# Minibinder variants against Ribonuclease H

Target, Ribonuclease H: MTQRKKTARKAASPKPAKDTESTLDVVQLFTDGACSGNPGPGGWAFILKHPPSGTVREHSGGEANTTNNRMELMAVIQGLTSIKKRCVVELYADSQYVLKGLEEWMDNWKTHNWRRGKRGPKVKNIELWQQLDELRTQHELRFNWVRGHAGHPENERCDELAVQASEQYK

Starting binder: QSHALRRRRNKVSELVDVLEQTESPEERADIRRQIGLLLFEIAGLMPFWEEAQEFAMRSHGLSAEEAERYMQEGERLARQ

Predicted complex (target, then binder):
Amino acid sequence: MTQRKKTARKAASPKPAKDTESTLDVVQLFTDGACSGNPGPGGWAFILKHPPSGTVREHSGGEANTTNNRMELMAVIQGLTSIKKRCVVELYADSQYVLKGLEEWMDNWKTHNWRRGKRGPKVKNIELWQQLDELRTQHELRFNWVRGHAGHPENERCDELAVQASEQYK
Amino acid sequence: QSHALRRRRNKVSELVDVLEQTESPEERADIRRQIGLLLFEIAGLMPFWEEAQEFAMRSHGLSAEEAERYMQEGERLARQ
């Protein structure tokens, strides 16, 4: 269904105060995708940081016949899946597709049975969006759009990793 | 250089899908400007303007008219 902040939906469990969520660990998730065609060989990567501990994780993967948008989605899916407990996740991505989907489009898609409007076609990449919908309820997401290649070292590193992963599927 | 071309191609592909989901005329105009600037930059990385146009049509589903309009607007914005 829609994000709870847009409607007065009943909570299924005791409603935690916003202060309760402020005690969660905060992790930084950096993501990027790359693809050499549309479609074509592609790669995804994420970097997960936990600043208080200094922990850093990097992961990447690839796919032979995919698109850049699918790889951008996969990077977020894989990053969120890797987080074992509920956290505040500060997501840094340069993909307007991913961020607008998470922030703006998904509630409407869910209301219309994953279609673009009541009689429109099924949403592209629906299976990935459905995975994200489930994952986004497991954490408190905060979205930070990053202008690509504007001096953001972690996102540039993700691009490098994603490209390297894609090259294995060429 | 090949990374610069690849990254711009991927961003165009992304933004075409964003445009498909965008209803606000103001937001659509902004997305079209972003696509146009990227296509203009791609044209500068290719030997011929027509190759960038063909790329936009084949890889991103733009009509020839759309691709040309986007590229011309991108050129105009880049010269500001």
């Amino acid at each position: 269904m829609t994000q709870r902040k847009k409607t007065a939906r009943k909570a299924a469990s005791p409603k935690p105060a916003k202060d309760t969520e402020s005690t969660l660990d905060v992790v930084q998730l950096f993501t990027d995708g790359a693809c050499s065609g549309n479609p074509g060989p592609g790669g995804w990567a994420f970097i997960l940081k936990h600043p208080p501990s200094g922990t850093v994780r990097e992961h990447s993967g690839g796919e032979a016949n995919t698109t850049n948008n699918r790889m951008e989605l996969m990077a977020v899916i894989q990053g969120l899946t890797s987080i074992k407990k509920r956290c505040v996740v500060e997501l840094y991505a340069d993909s307007q597709y991913v961020l607008k989907g998470l922030e703006e489009w998904m509630d409407n898609w869910k209301t219309h049975n994953w279609r673009r409007g009541k009689r429109g076609p099924k949403v592209k990449n629906i299976e990935l969006w459905q995975q994200l919908d489930e994952l986004r309820t497991q954490h408190e997401l905060r979205f930070n759009w990053v202008r690509g290649h504007a001096g953001h070292p972690e996102n540039e590193r993700c691009d490098e990793l994603a490209v390297q992963a894609s090259e294995q599927y060429k | 250089q090949s990374h610069a071309l690849r990254r711009r191609r991927n961003k165009v592909s992304e933004l075409v899908d964003v445009l498909e989901q965008t209803e606000s005329p103001e937001e659509r105009a902004d997305i079209r400007r972003q696509i146009g600037l990227l296509l203009f930059e791609i044209a500068g990385l290719m030997p011929f303007w027509e190759e960038a146009q063909e790329f936009a049509m084949r890889s991103h589903g733009l009509s020839a008219e759309e691709a040309e309009r986007y590229m011309q607007e991108g050129e105009r914005l880049a010269r500001q």

Every structure and outcome below reflects a computed view of the interface, and none was measured experimentally.

## 1. Valine 18 to threonine

In the starting binder, Val18 on helix 1 rested against the target's Gln96, Tyr97, Lys100 and Trp105. The replacement was computed to be unfavorable, and the starting design remained the current lead. No reliable binding pose emerged. Threonine is close to valine in shape, so the likely cost was a hydroxyl in a partly aromatic patch.

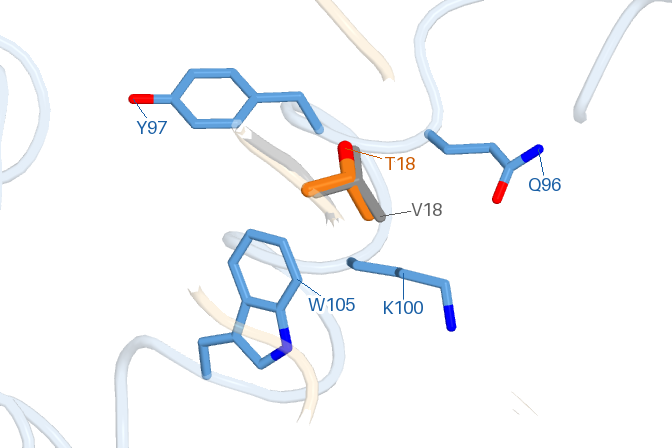
Valine 18 to threonine, with the old side chain gray, the new one orange, and target Gln96, Tyr97, Lys100 and Trp105 blue. The close-ups each come from a single predicted structure, whose polar contacts are dashed; only those that persist from model to model count as bonds in the text.

## 2. Glutamate 14 to leucine

Binder Glu14, on helix 1, lay against target Asn69 and Ser95 and hydrogen-bonded to the backbone of Gln96 and Tyr97, close to the like charge of Glu72. Leucine was expected to reduce affinity and was dropped. The variant could not be placed with confidence. It removed a possible repulsion, but a bulky nonpolar group probably suited this polar site poorly.

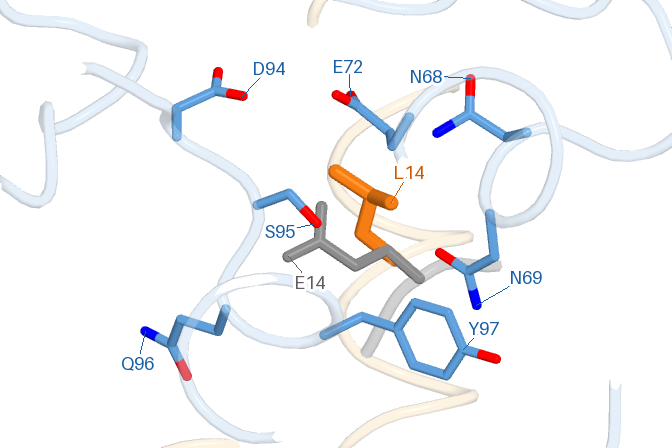
Glutamate 14 to leucine, with target Asn68, Asn69, Glu72 and Asp94 through Tyr97.

## 3. Asparagine 10 to threonine

From helix 1, binder Asn10 hydrogen-bonded to the target's Cys35 backbone and to Asn68, which it also leaned against. This round was computed to be unfavorable, so asparagine stayed. The prediction gave no dependable complex. The shorter, branched threonine may have been unable to reach the amide's partners.

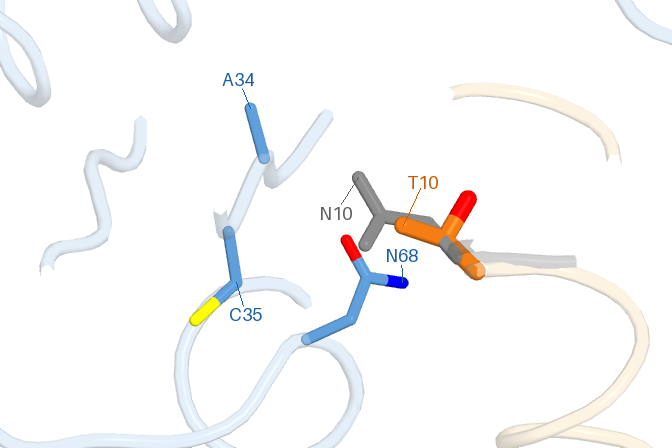
Asparagine 10 to threonine, beside target Ala34, Cys35 and Asn68.

## 4. Glutamate 14 to phenylalanine

An aromatic ring took the place of the binder carboxylate that bonded to the backbone of target Gln96 and Tyr97. The replacement was expected to reduce affinity, leaving the current lead unchanged. The binder's position was again uncertain. Phenylalanine cannot make those hydrogen bonds and may have crowded the site.

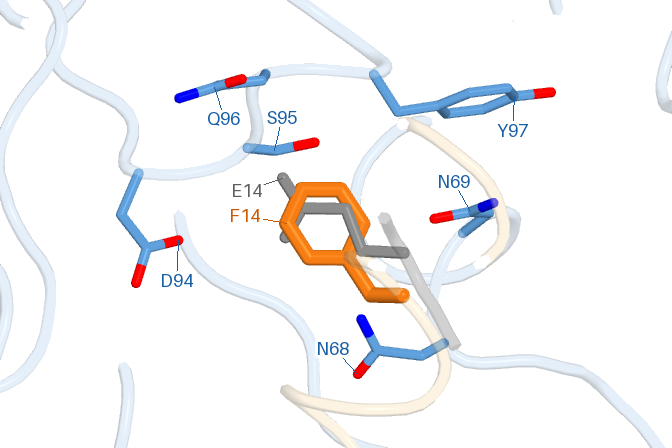
Glutamate 14 to phenylalanine, with target Asn68, Asn69 and Asp94 through Tyr97.

## 5. Glutamine 21 to leucine

Binder Gln21, on helix 1, touched target Trp105, Trp109 and Arg116, with a hydrogen bond to Trp109. Leucine was computed to be strongly favorable, and this variant became the current lead.

Leu21 kept the same neighbors without the hydrogen bond. Elsewhere, binder Lys11 gained a salt bridge to target Asp94, while binder Asn10, Ser13 and Glu27 lost polar links to target Asn68, Asn38 and Lys100, respectively. A nonpolar side chain plausibly suited the tryptophans, although the wider rearrangement suggested that the benefit could depend on the rest of the sequence.

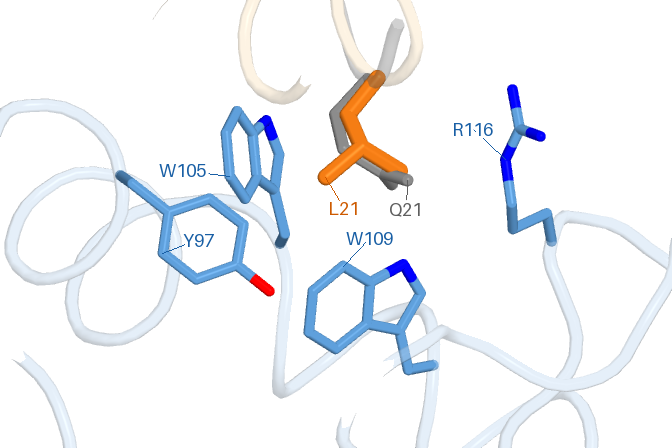
Glutamine 21 to leucine, among target Tyr97, Trp105, Trp109 and Arg116.

## 6. Glutamine 53 to arginine

Gln53, on the binder's helix 3, had no lasting contact with the target. Arginine was expected to enhance affinity and was carried forward. It found no steady partner either, but binder Arg7 gained packing and a hydrogen bond with target His149, and binder Arg9 bonded to the target's Cys35 backbone. The effect was presumably indirect.

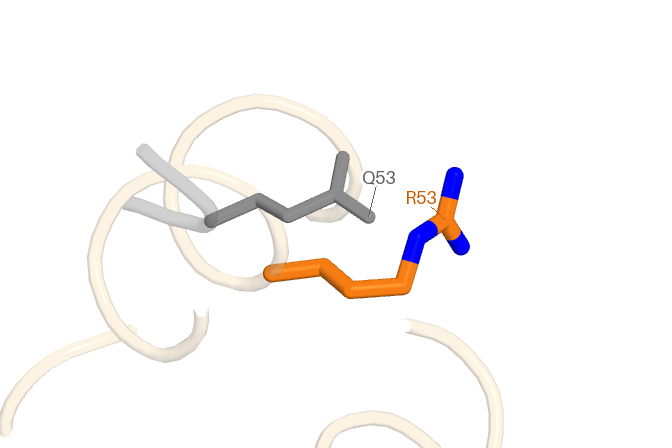
Glutamine 53 to arginine, with no target residue near enough to draw.

## 7. Leucine 21 to glutamate

In the current lead, Leu21 nestled against target Tyr97, Trp105, Trp109 and Arg116. The replacement was computed to be unfavorable, and leucine was retained.

Glu21 hydrogen-bonded to Trp109 and formed a salt bridge with Arg116, but no longer touched Tyr97. Binder Glu14 also lost its contacts with target Tyr97 and its packing against Asn69. Despite new hydrogen bonds elsewhere, partly burying a charge beside the tryptophans probably cost more than it returned.

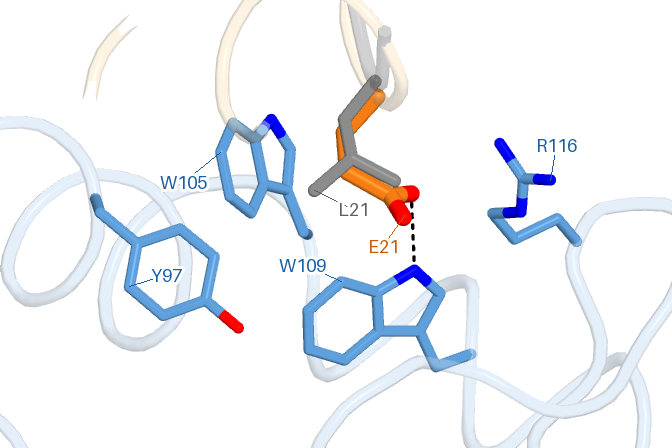
Leucine 21 to glutamate, with target Tyr97, Trp105, Trp109 and Arg116.

## 8. Phenylalanine 48 to serine

Phe48 sat in a binder loop without a stable target partner. Serine was computed to be favorable and joined the current lead. It likewise stayed off the interface. The backbone of binder Ser59 gained a hydrogen bond to target Asn38, while binder Arg9 lost its bonds to the backbone of target Cys35 and Ser36. These shifts did not clearly explain the gain.

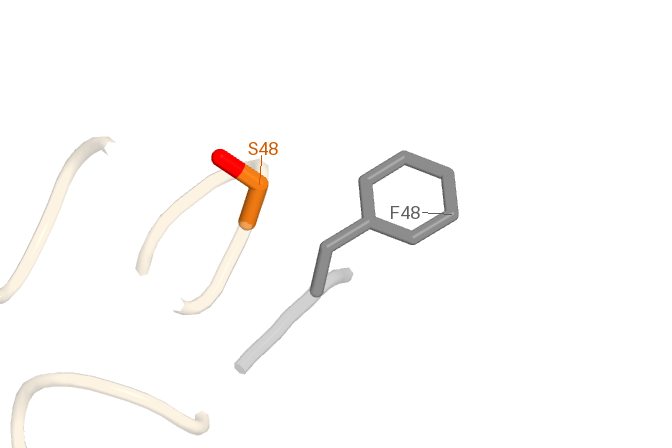
Phenylalanine 48 to serine, with no target residue within drawing range.

## 9. Glutamate 20 to aspartate

Binder Glu20, on helix 1, hydrogen-bonded through its backbone to target Arg116. Shortening the side chain was expected to leave affinity about the same, so glutamate stayed. Asp20 kept that bond and added a salt bridge to Arg116. Either acid seemed acceptable beside this flexible, positively charged residue.

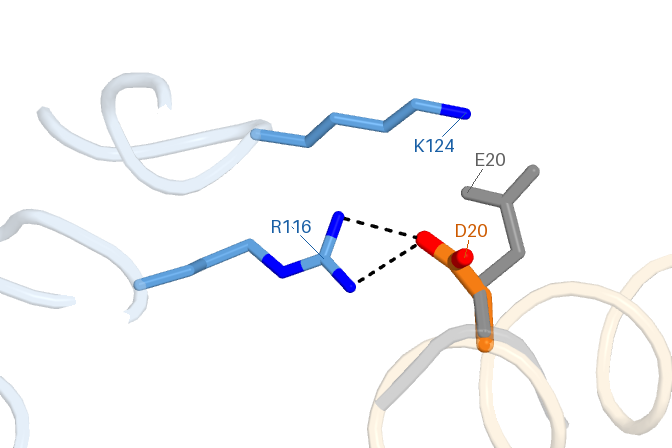
Glutamate 20 to aspartate, near target Arg116 and Lys124.

## 10. Arginine 7 to serine

On helix 1 of the current lead, Arg7 formed a salt bridge with target Asp159. The round was computed to be neutral, and serine was not adopted. Ser7 hydrogen-bonded to target His149 instead. Binder Arg9 picked up contacts with target Cys35 and Ser36, while binder Lys11 lost its bridge to target Asp94. Gains and losses may have cancelled.

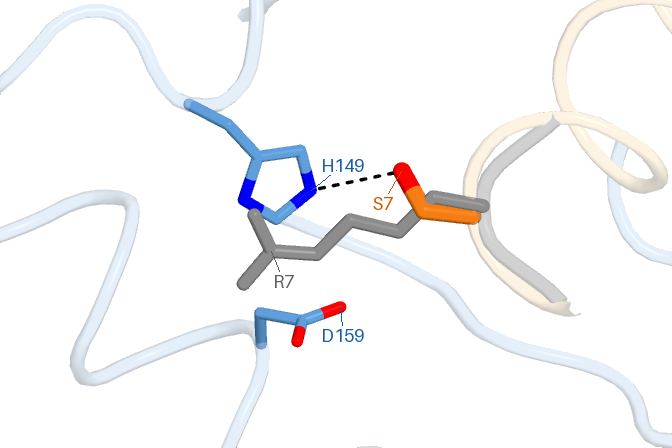
Arginine 7 to serine, beside target His149 and Asp159.

## 11. Leucine 21 to glutamine

This replacement restored the starting residue where binder Leu21 touched target Trp105, Trp109 and Arg116. Little change in affinity was expected, and the current lead kept leucine. Gln21 held those neighbors and hydrogen-bonded to Trp109. The contrast with round 5 suggested that leucine mattered less once the binder carried Arg53 and Ser48, though the contacts did not show why.

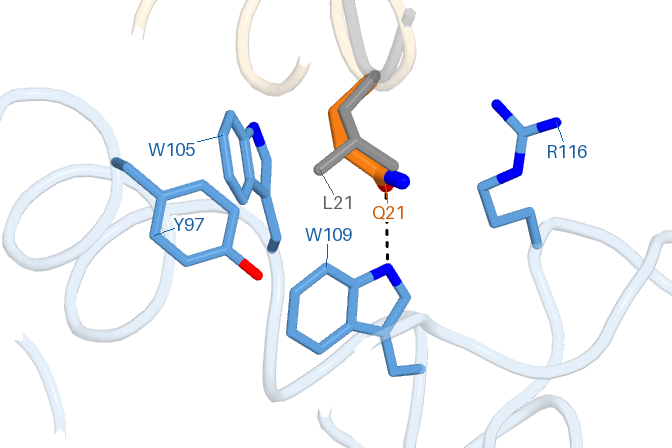
Leucine 21 to glutamine, among target Tyr97, Trp105, Trp109 and Arg116.

## 12. Glutamine 1 to glutamate

Gln1, at the binder's amino terminus, made no persistent target contact. Expected to enhance affinity, glutamate entered the current lead. Glu1 had no steady partner either. Binder Arg9 gained contacts with target Cys35 and Ser36, and binder Ser59 lost its bond to target Asn38. An acid near the start of a helix can stabilize it, which offered one possible explanation.

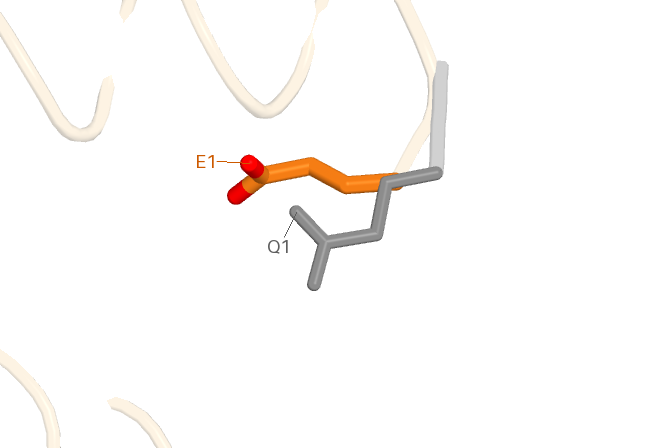
Glutamine 1 to glutamate, with no target residue close enough to show.

## 13. Glutamate 14 to asparagine

Binder Glu14 now lay against target Asn69, Ser95 and Tyr97, still bonded to the backbone of Gln96 and Tyr97. Asparagine was computed to be strongly unfavorable and was set aside. It hydrogen-bonded to target Asn69, Glu72 and Ser95, giving up the earlier packing and backbone bonds. The amide may have imposed a polar arrangement that fitted the interface poorly.

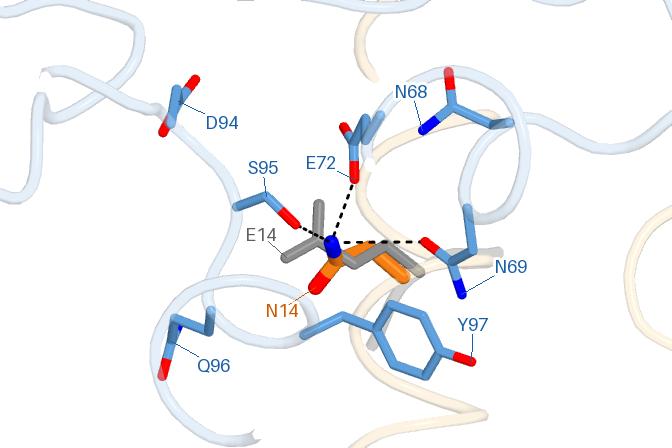
Glutamate 14 to asparagine, with target Asn68, Asn69, Glu72 and Asp94 through Tyr97.

## 14. Glutamate 14 to serine

The same binder glutamate, reaching the backbone of target Gln96 and Tyr97 near Glu72, was exchanged for a small hydroxyl side chain. The result was computed to be roughly neutral, and Glu14 remained. Ser14 bonded only to target Asn69, so glutamate's backbone bonds were evidently dispensable. Relief from the repulsion with Glu72, without added bulk, may have offset their loss.

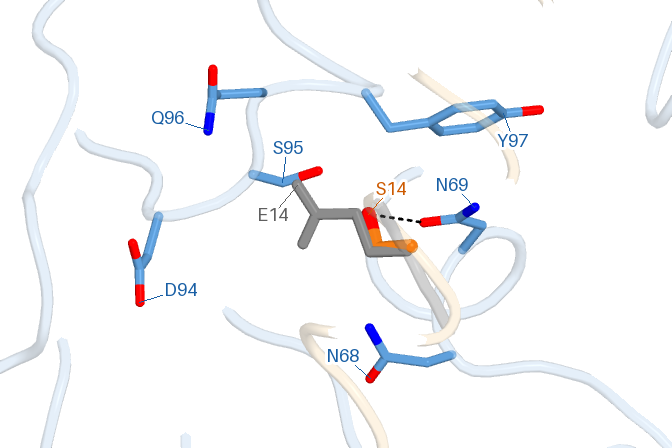
Glutamate 14 to serine, with target Asn68, Asn69 and Asp94 through Tyr97.

## 15. Lysine 11 to asparagine

Binder Lys11, on helix 1, formed a salt bridge with target Asp94 and hydrogen-bonded to its backbone. The replacement was expected to reduce affinity and was not kept. Asn11 made no consistent target contact, probably because it lacked both the reach and the positive charge of lysine.

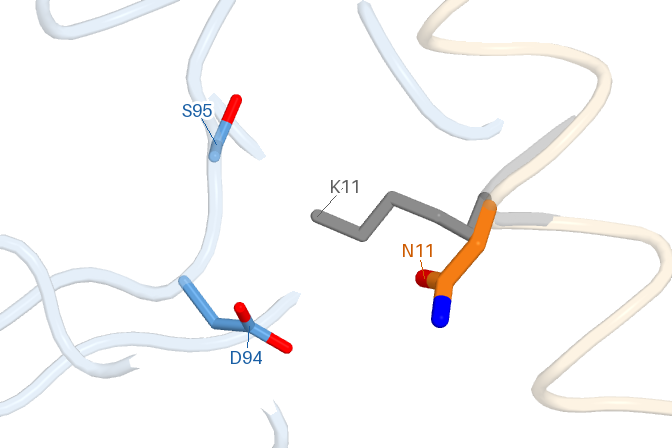
Lysine 11 to asparagine, near target Asp94 and Ser95.

## 16. Leucine 21 to isoleucine

Binder Leu21, in contact with target Tyr97, Trp105, Trp109 and Arg116, was swapped for its isomer. Predicted affinity was essentially unchanged, and leucine stayed. Ile21 touched only the tryptophans, and binder Val18 lost contact with target Gln96. Covering the tryptophans with an uncharged side chain appeared to be enough.

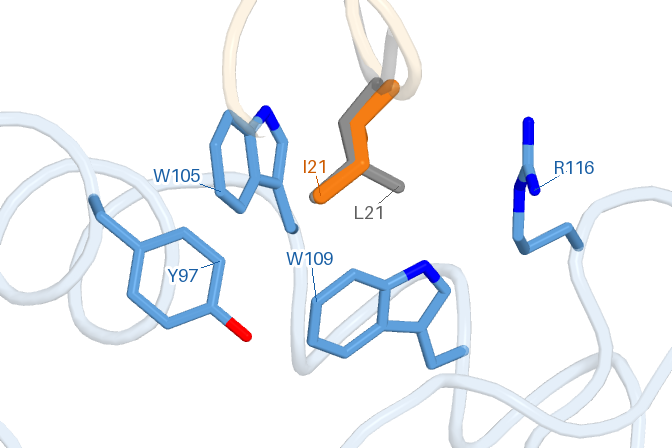
Leucine 21 to isoleucine, among target Tyr97, Trp105, Trp109 and Arg116.

## 17. Valine 18 to asparagine

Val18 of the current lead sat among target Gln96, Tyr97, Lys100 and Trp105. Asparagine was expected to reduce affinity sharply, so valine was retained. Asn18 touched only Tyr97 and Trp105. Some polar contacts appeared elsewhere, but binder Lys11 and Arg6 lost their holds on target Asp94 and Val163, respectively. As with threonine, a polar group seemed ill suited to this patch.

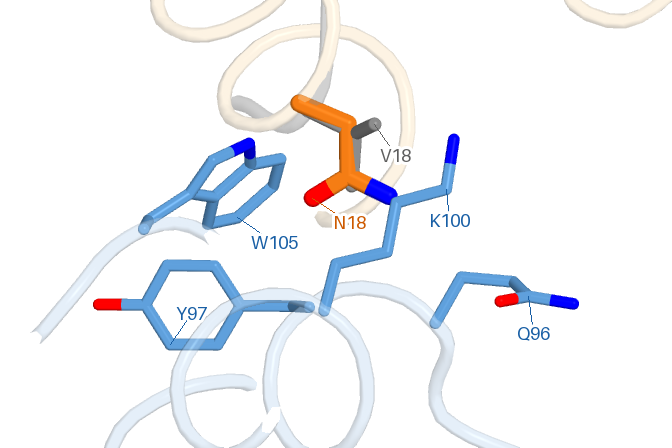
Valine 18 to asparagine, with target Gln96, Tyr97, Lys100 and Trp105.

## 18. Glutamate 14 to lysine

This round reversed the charge of binder Glu14, which lay near target Glu72 and bonded to the backbone of Gln96 and Tyr97. It was computed to be strongly unfavorable, and the current lead stood.

Lys14 formed salt bridges with target Asp32 and Glu72 and packed against Asn68, leaving the backbone site. Binder Arg7 lost target His149, and binder Lys11 lost its bond to the target's Asp94 backbone. Accommodating the long side chain may have disturbed helix 1, outweighing the matched charges.

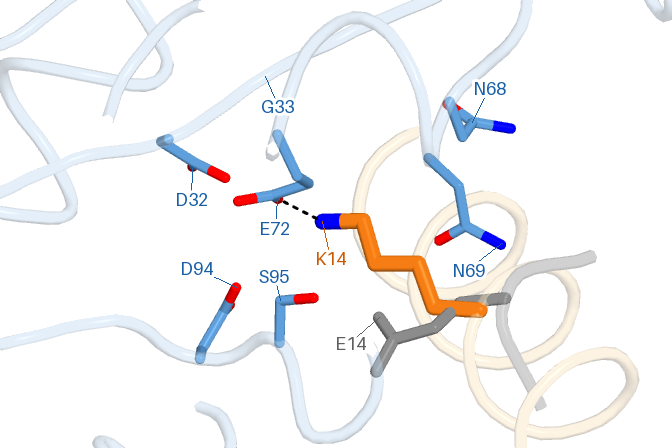
Glutamate 14 to lysine, with target Asp32, Gly33, Asn68, Asn69, Glu72, Asp94 and Ser95.

## The best design and what the predictions favor

Best design: ESHALRRRRNKVSELVDVLELTESPEERADIRRQIGLLLFEIAGLMPSWEEAREFAMRSHGLSAEEAERYMQEGERLARQ

This was the lead from round 12, combining glutamine 1 to glutamate, glutamine 21 to leucine, phenylalanine 48 to serine and glutamine 53 to arginine. Together these were expected to enhance affinity greatly over the start, and the interface was predicted with confidence.

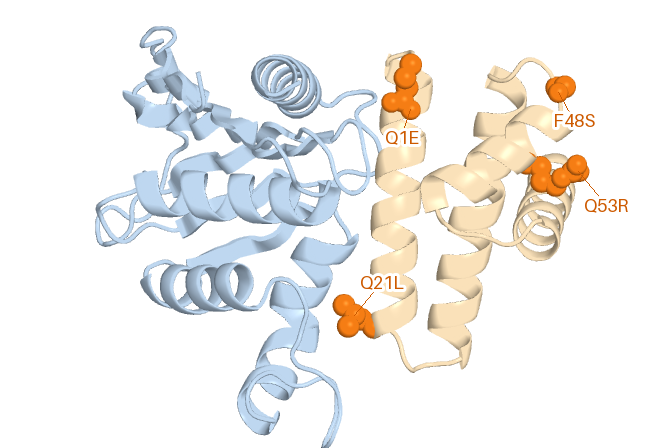
The whole final complex, with the target pale blue, the binder pale orange, and side chains that differ from the start as orange spheres.

Binder helix 1 carried most of the modelled interface. Its His3 and Arg6 engaged target Asp159, and its Asp17 met target Asn69 and Tyr97, though none of these was varied. Away from the interface, the predictions favored binder Glu1, Ser48 and Arg53 for reasons that remained uncertain.

Along helix 1, they favored asparagine at 10 for target Cys35 and Asn68, a long positive side chain at 11 for target Asp94, and glutamate or the small serine at 14. Facing the target's aromatic residues, they preferred nonpolar valine at 18 and an uncharged residue at 21, where leucine was most dependable, although isoleucine and glutamine matched it in later leads. Binder position 7 tolerated serine, and position 20 accepted either acid.

The predictions argued against threonine at 10, a short neutral residue at 11, polar residues at 18 and a negative charge at 21. At 14 they disfavored bulky nonpolar groups, and also asparagine and lysine, even though those two formed new hydrogen bonds or salt bridges.